Researcher: The target is a TfoX/Sxy family protein from Chloroflexota, possibly a single domain of it.

Target sequence: MRGDLVKLRNIGAKSAAKLADIGVTSSSQLAEMGAVEAYRRLRSQRDVNIAMLWALQGALLDLPWYDLPPDIKQALLDELAEQPSAPDAQF

Starting nanobody, numbered sequentially: DVQLQASGGGSVQAGGSLRLSCVASQNIFRRYDGGWYRQVPGSQRERVALIFNRRTSYAGSVEGRFTISRDNAKNSIYLQMNNLKPEDSAVYYCRAYYGKSYWGQGTQVTVSS

The predicted pose of the binder on its target:
């Protein structure tokens, strides 16, 4: 198991630093948290917008953020609109 | 390392159903994304269905006919294929996303007219 976030597609040094701020420092930690929950924790920061959600999910699926299929984007938006069930218990 | 075992393929008449299974050697589908892909000889593998963040995504050609599901207790994902058509004939592969992509060996699905 290897967790260097910058090795994932869509994730560069700036995004990796933001993820570290919420306790995510490896690809397995990002996979366990999931893209929607990671985005929820990040979205109050400067320079974080919906494209970060596409980038995070694309990183987990090895898809370019700019070419994420529309049905996947809609599924993420639907989950984002749901109330988190238990943020502390997600992992 | 993670190993995936796909099964459930076979031959069926058009209009029929099959259920594919993919069992992982580790408890990875509980929190991680998974999917099914298919390939006919001479073509690239194509996405059929994904399950991620408790959501699903389907290729347009199978939407409404195929259903991906996950059983975390059995460390498995499934593909229920209904109303099968000859163009669904392919080798089906499961994929897991856990730090990197892992692929199962394929299972052949053959749909005759």
């Amino acid at each position: 198991m290897r967790g260097d976030l910058v090795k994932l597609r869509n994730i560069g040094a700036k995004s990796a630093a933001k993820l570290a701020d919420i306790g995510v420092t490896s690809s397995s930690q990002l996979a366990e948290m999931g893209a929607v929950e990671a985005y929820r924790r990040l979205r109050s920061q400067r320079d974080v917008n919906i494209a970060m959600l596409w980038a995070l999910q694309g990183a987990l699926l090895d898809l370019p953020w700019y070419d994420l299929p529309p049905d996947i984007k809609q599924a993420l938006l639907d989950e984002l609109a749901e109330q988190p069930s238990a943020p502390d218990a997600q992992f | 390392d993670v190993q995936l075992q796909a099964s459930g393929g076979g031959s069926v008449q058009a209009g029929g159903s099959l259920r594919l299974s993919c069992v992982a050697s580790q408890n990875i589908f509980r929190r991680y994304d998974g999917g099914w892909y298919r390939q006919v000889p001479g073509s690239q593998r194509e996405r059929v269905a994904l399950i991620f963040n408790r959501r699903t995504s389907y290729a347009g050609s199978v939407e409404g006919r195929f259903t991906i599901s996950r059983d975390n207790a059995k460390n498995s994902i499934y593909l229920q294929m209904n109303n099968l058509k000859p163009e669904d004939s392919a080798v089906y592969y499961c994929r897991a996303y856990y730090g990197k992509s892992y692929w199962g060996q394929g299972t052949q699905v053959t749909v005759s007219s």

Modeller: All structures and binding outcomes here are computed, not measured.

Researcher: The first trial changes the binder's leucine 50 to proline, in CDR2. The starting design has no reliable placement, so Leu50 has no known partners. Would this make a poorer binder?

Modeller: Yes, the prediction is poorer, and the placement stays uncertain. Proline may distort the backbone, but no contacts show that.

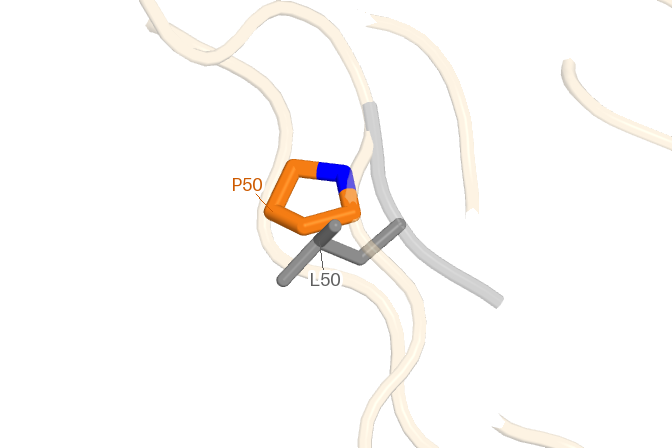
Leucine 50 to proline, with the old binder overlaid on the new pose, old side chain gray and new orange; target residues, blue in close-ups, are too distant to appear. The close-ups each come from a single predicted structure, whose polar contacts are dashed; some don't hold up in repeat predictions, and the text doesn't count them.

Researcher: Does tyrosine 98 to glutamate, at an equally unplaced CDR3 residue, make the association less stable?

Modeller: No, predicted stability is about the same. With neither version docking convincingly, that says little about the position. We keep the starting sequence.

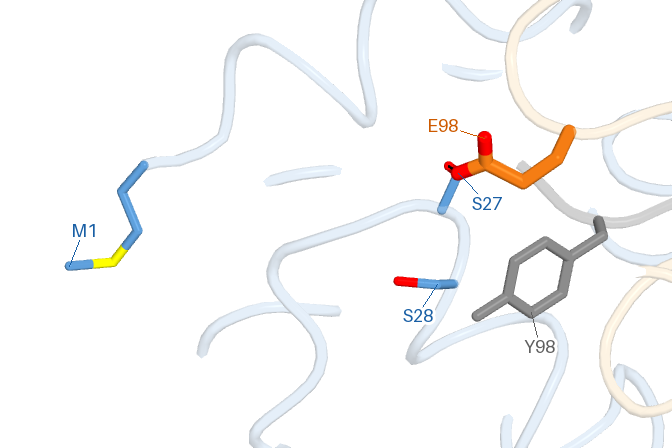
Tyrosine 98 to glutamate, with target Met1, Ser27 and Ser28.

Researcher: Arginine 55 to alanine, in CDR2, again with no dependable contacts beforehand: keep or toss?

Modeller: Keep; predicted binding improves greatly, and this becomes the working design. The binder now has a credible pose, with Ala55 grazing target Ala75. That slight contact hardly explains the gain; perhaps the long arginine prevents a close approach.

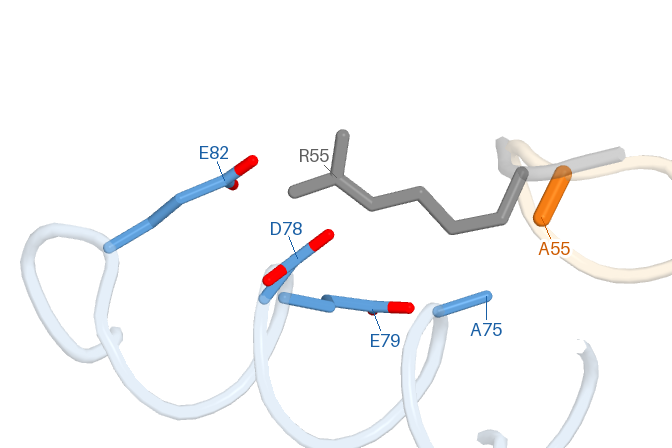
Arginine 55 to alanine, with target Ala75, Asp78, Glu79 and Glu82.

Researcher: Lys100 in CDR3 makes no consistent contact with the target. Is complex formation favoured or disfavoured by lysine 100 to leucine?

Modeller: Strongly favoured in the prediction, so it joins Ala55 in the working design. Leu100 brushes target Asp4, Lys7, Leu8 and Ser27, while binder Tyr98 gains packing against target Glu32. Removing a positive charge near Lys7 and offering Leu8 a nonpolar neighbour may help the loop settle.

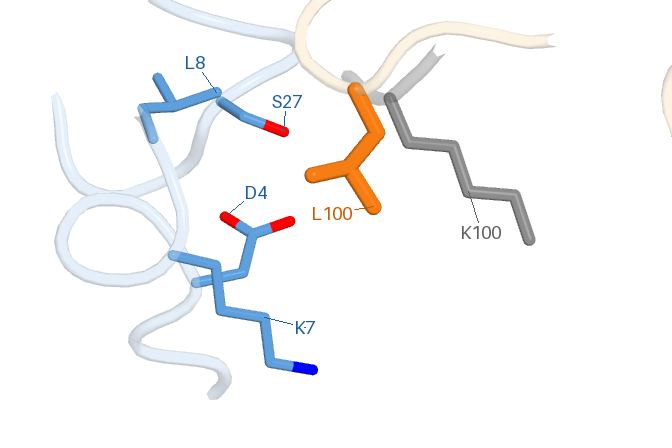
Lysine 100 to leucine, with target Asp4, Lys7, Leu8 and Ser27.

Researcher: Next door, Gly99 lightly touches target Leu8, Ser27, Ser28, Ala31, Ala59 and Leu60. How does predicted affinity change with glycine 99 to aspartate?

Modeller: It falls sharply, and the pose becomes unreliable. Glycine seems to occupy a tight spot with little room for a side chain.

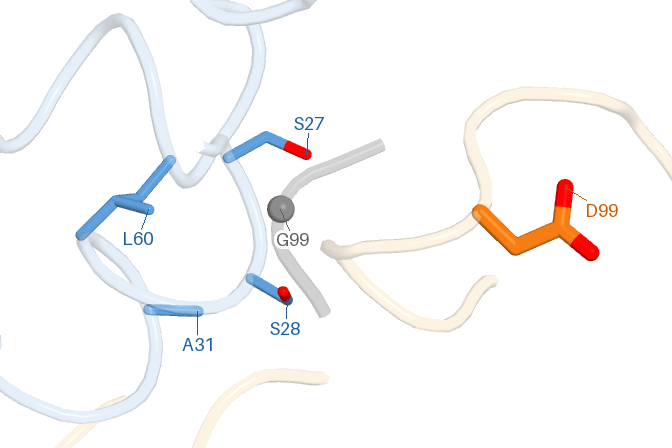
Glycine 99 to aspartate, overlaid on the earlier design's pose, with target Ser27, Ser28, Ala31 and Leu60.

Researcher: Arg95 in CDR3 lies against target Asp62 and forms a salt bridge with it. Suppose we change arginine 95 to glutamine. Is the binder poorer?

Modeller: Yes, much poorer in the model, with no trustworthy placement. Glutamine can hydrogen bond but is neutral, so losing the charge pair is the likely cause.

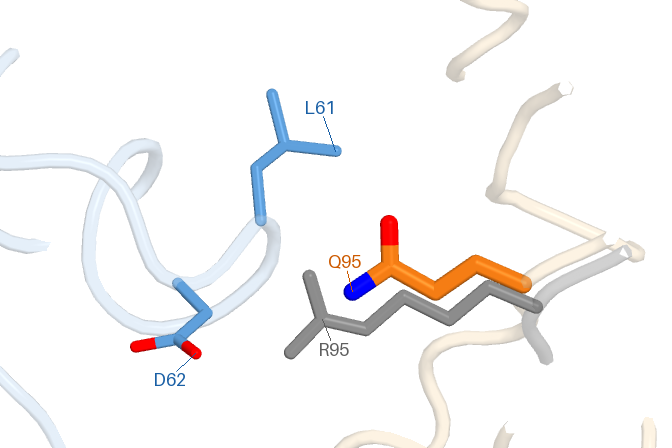
Arginine 95 to glutamine, with target Leu61 and Asp62.

Researcher: Back at Gly99, with its light contacts around target Ser28 and Leu60, does glycine 99 to leucine destabilise the association?

Modeller: Yes, it is predicted to be far less stable. Leu99 only skims target Asp4, Leu8 and Ser27. Binder Tyr32 picks up target Ala31, but Tyr98 loses its packing on Ser28, Ala31 and Glu32. The added bulk probably displaces the loop.

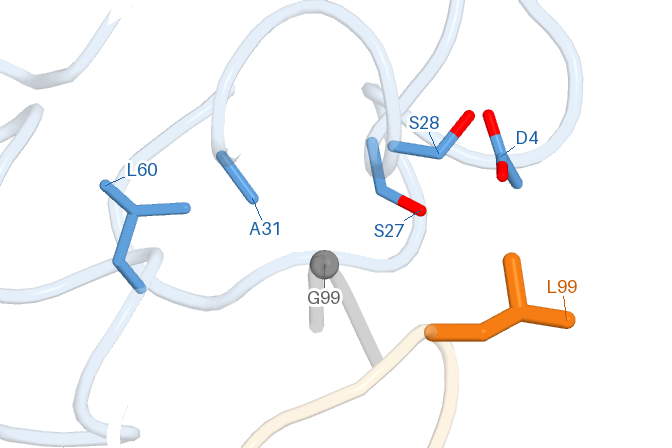
Glycine 99 to leucine, with target Asp4, Ser27, Ser28, Ala31 and Leu60.

Researcher: Tyr97 in CDR3 rests on target Leu61. Tyrosine 97 to glutamate: keep or toss?

Modeller: Toss; predicted binding worsens greatly, and the docking turns uncertain. A carboxylate is probably a poor substitute for a ring covering leucine, especially near the target's acidic Asp62.

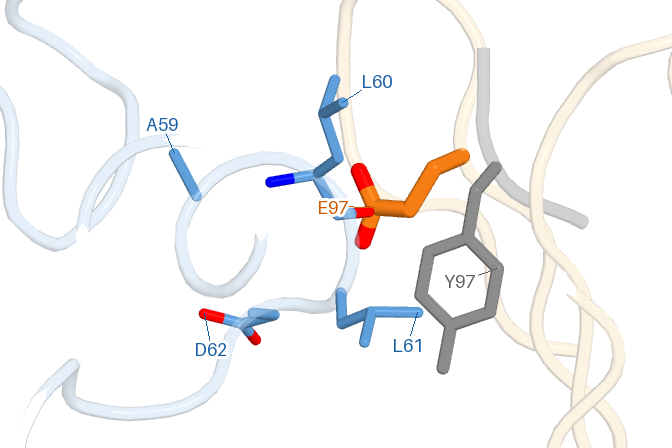
Tyrosine 97 to glutamate, with target Ala59, Leu60, Leu61 and Asp62.

Researcher: In the working design, Leu50 just reaches target Leu61, Leu63 and Ile72. Does leucine 50 to tryptophan favour the complex?

Modeller: It is heavily disfavoured in the prediction, leaving no convincing pose. The patch is hydrophobic, but the large, rigid ring may not fit.

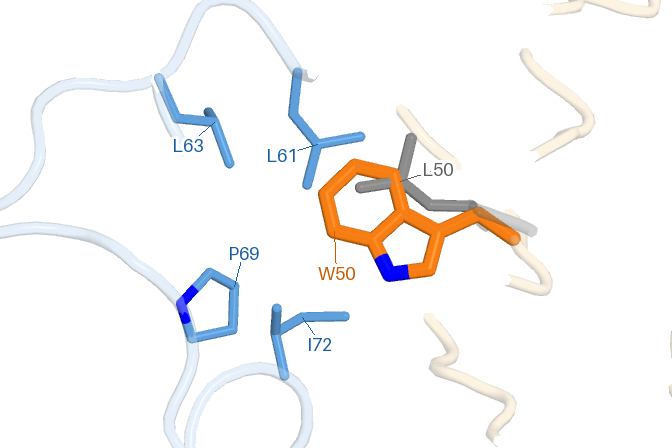
Leucine 50 to tryptophan, with target Leu61, Leu63, Pro69 and Ile72.

Researcher: Returning to the ring on target Leu61, what does tyrosine 97 to glutamine do to predicted affinity?

Modeller: It drops steeply. Gln97 sits against target Leu60 instead, and binder Leu50 packs on Leu61. Binder Arg95 loses its packing and salt bridge with Asp62, and Tyr98 loses Ala31. Since a neutral replacement also suffers, the ring likely helps position CDR3.

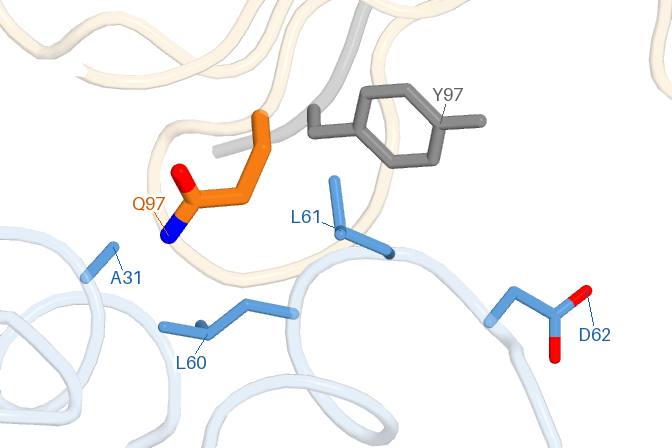
Tyrosine 97 to glutamine, with target Ala31, Leu60, Leu61 and Asp62.

Researcher: Suppose we put glycine 99 to asparagine, where glycine skims target Ser27, Ser28 and their surroundings. Would the binder be poorer?

Modeller: Yes, far poorer by prediction. Asn99 hydrogen bonds to target Ser28, but binder Tyr98 comes away from Ser28 and Ala31. Charged, nonpolar and polar replacements all cost heavily, suggesting a need for glycine's small size or backbone flexibility.

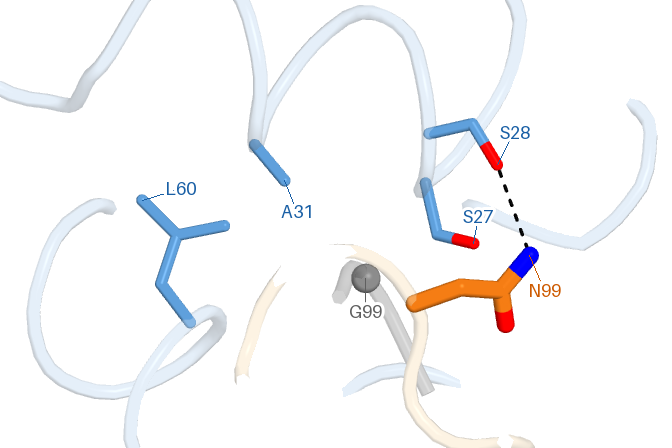
Glycine 99 to asparagine, with target Ser27, Ser28, Ala31 and Leu60.

Researcher: Does arginine 95 to histidine, at the salt bridge with target Asp62, make the association less stable?

Modeller: Yes, modelled stability is much lower, and the placement is doubtful. Histidine is shorter and mostly uncharged at neutral pH, so, like glutamine, it probably lacks the reach and charge needed.

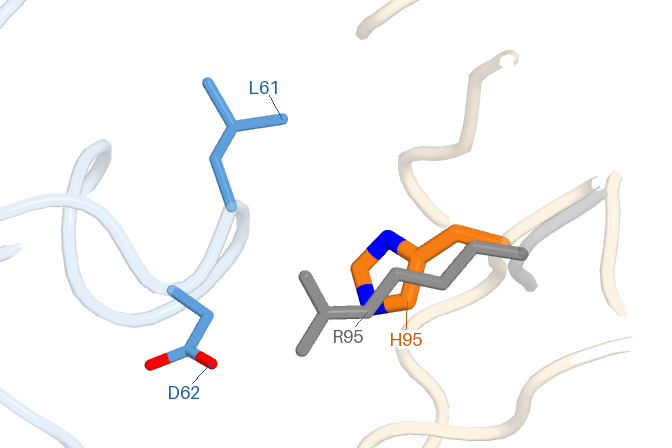
Arginine 95 to histidine, with target Leu61 and Asp62.

Researcher: Phe52 in CDR2 packs against target Gln57, Leu61, Ile72 and Ala75. Phenylalanine 52 to glycine: keep or toss?

Modeller: Toss; predicted binding worsens. Gly52 makes no lasting contact. Binder Ala55 moves onto target Ile72, while Ser57 gains Pro69 but gives up Ile72 and its hydrogen bond to Asp71. That rearrangement apparently cannot replace the lost hydrophobic cover.

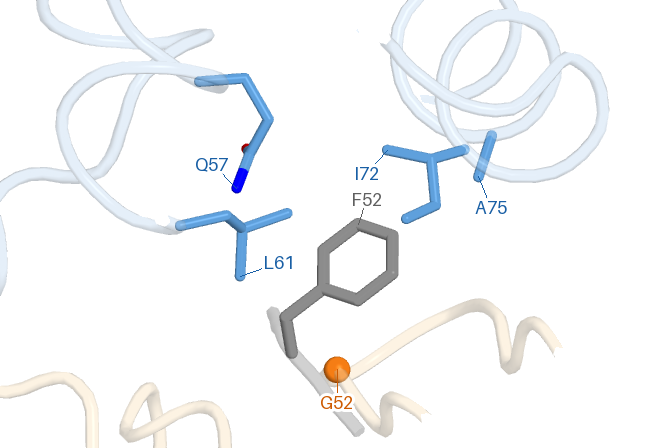
Phenylalanine 52 to glycine, with target Gln57, Leu61, Ile72 and Ala75.

Researcher: In the working design, Ser57 of CDR2 hydrogen bonds to target Asp71 and sits against Ile72. Is the complex favoured or disfavoured by serine 57 to arginine?

Modeller: Strongly disfavoured, the prediction says, with no dependable pose. Arginine could in principle pair with Asp71, but may be too large here.

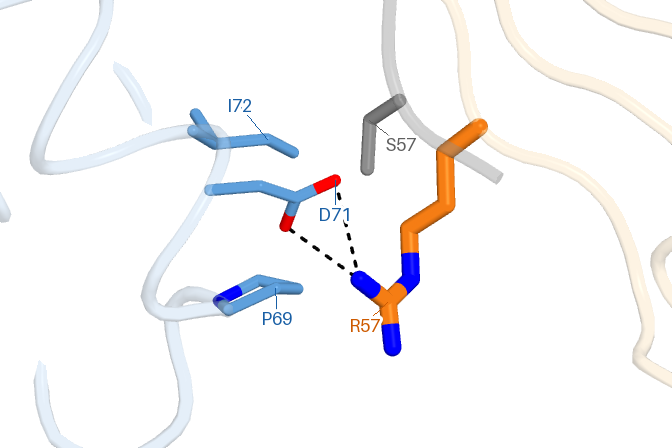
Serine 57 to arginine, with target Pro69, Asp71 and Ile72.

Researcher: At that same contact with target Asp71 and Ile72, describe the change in predicted affinity from serine 57 to threonine.

Modeller: It falls a long way. Thr57 keeps the hydrogen bond to Asp71 but no longer packs on Ile72. Even an extra methyl may spoil the fit, though the contacts only partly explain so large a loss.

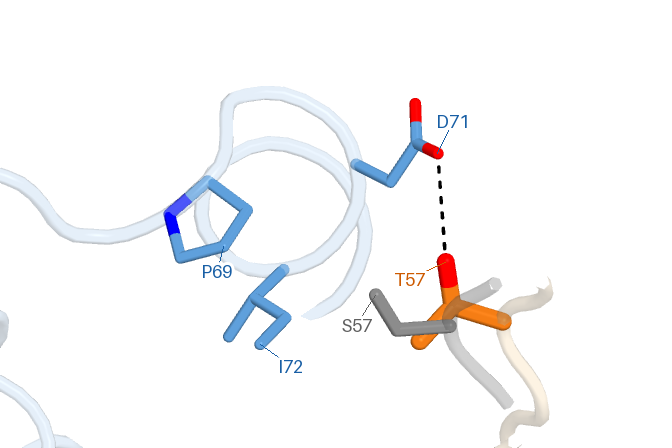
Serine 57 to threonine, with target Pro69, Asp71 and Ile72.

Researcher: Suppose we change phenylalanine 52 to leucine, replacing the ring on target Gln57, Leu61, Ile72 and Ala75. Is the binder poorer?

Modeller: No, it is predicted to be better, and the mutation enters the working design. Leu52 retains Leu61 and Ile72. Binder Tyr32 gains packing on target Ala31 and Glu32, and framework Arg47 on target Leu63, although Ser57 loses its hydrogen bond to Asp71. Leucine plausibly keeps the cover that glycine lacks while letting the binder sit closer elsewhere.

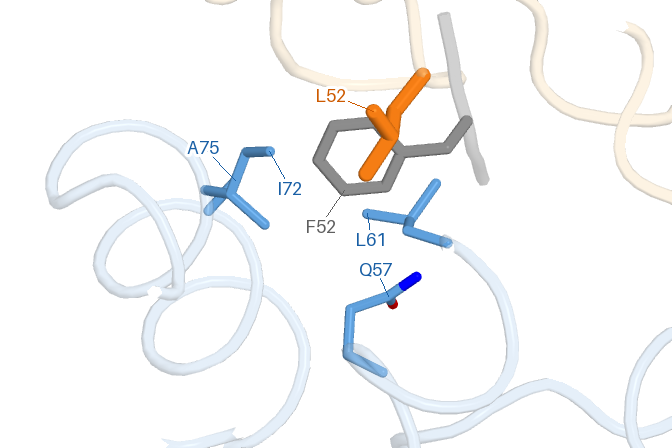
Phenylalanine 52 to leucine, with target Gln57, Leu61, Ile72 and Ala75.

Researcher: Asp33 in CDR1 lies against target Leu61. Does aspartate 33 to asparagine make the association less stable?

Modeller: No, computed stability is about the same. Asn33 packs on Leu61 too, suggesting that charge matters little here. The working design keeps aspartate.

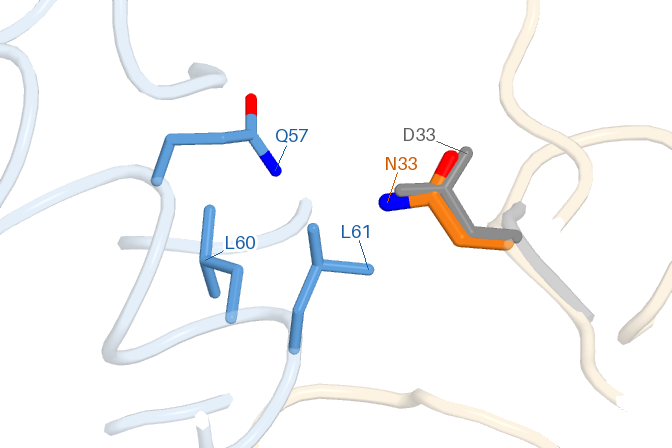
Aspartate 33 to asparagine, with target Gln57, Leu60 and Leu61.

Researcher: Which design is best overall?

Modeller: The one combining arginine 55 to alanine, lysine 100 to leucine and phenylalanine 52 to leucine. Its predicted binding is far better than the start's, and its interface is modelled with confidence.

Final sequence: DVQLQASGGGSVQAGGSLRLSCVASQNIFRRYDGGWYRQVPGSQRERVALILNRATSYAGSVEGRFTISRDNAKNSIYLQMNNLKPEDSAVYYCRAYYGLSYWGQGTQVTVSS

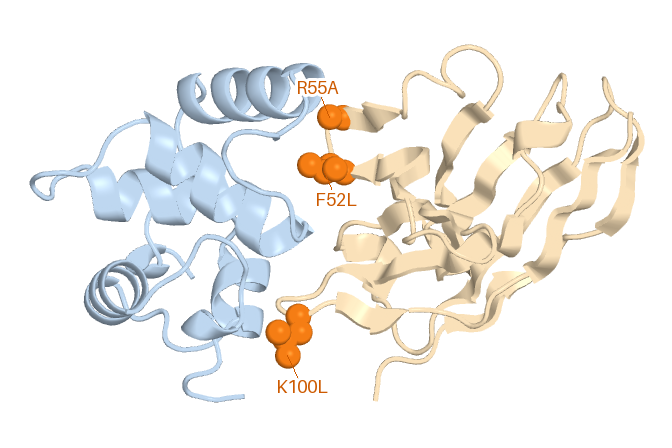
The final complex, with the target pale blue, the binder pale orange and side chains that differ from the start as orange spheres.

Researcher: What does this target want from a binder?

Modeller: The predictions favour close nonpolar packing flanked by charge pairs. Binder Tyr97, Leu52 and Asp33 cover target Leu61, while Leu52, Ala55 and Ser57 meet Ile72. They favour a ring at 97, a medium hydrophobic side chain at 52, and small residues at 55 and 57. Binder Arg95 supplies a long positive side chain for target Asp62. Arg54 forms salt bridges with target Glu79 and Glu82, though no trial tests it.

Further along CDR3, they favour glycine at 99 and leucine over lysine at 100. There, binder Tyr98 packs on target Ser28 and hydrogen bonds to Glu32, and the Leu100 backbone hydrogen bonds to target Ser27.

They argue against adding bulk at 57 or 99, proline or tryptophan at 50, stripping the side chain from 52, removing the charge at 95, and replacing the ring at 97 with glutamate or glutamine. Gaining or keeping a hydrogen bond does not appear to make up for lost packing at 99 or 57.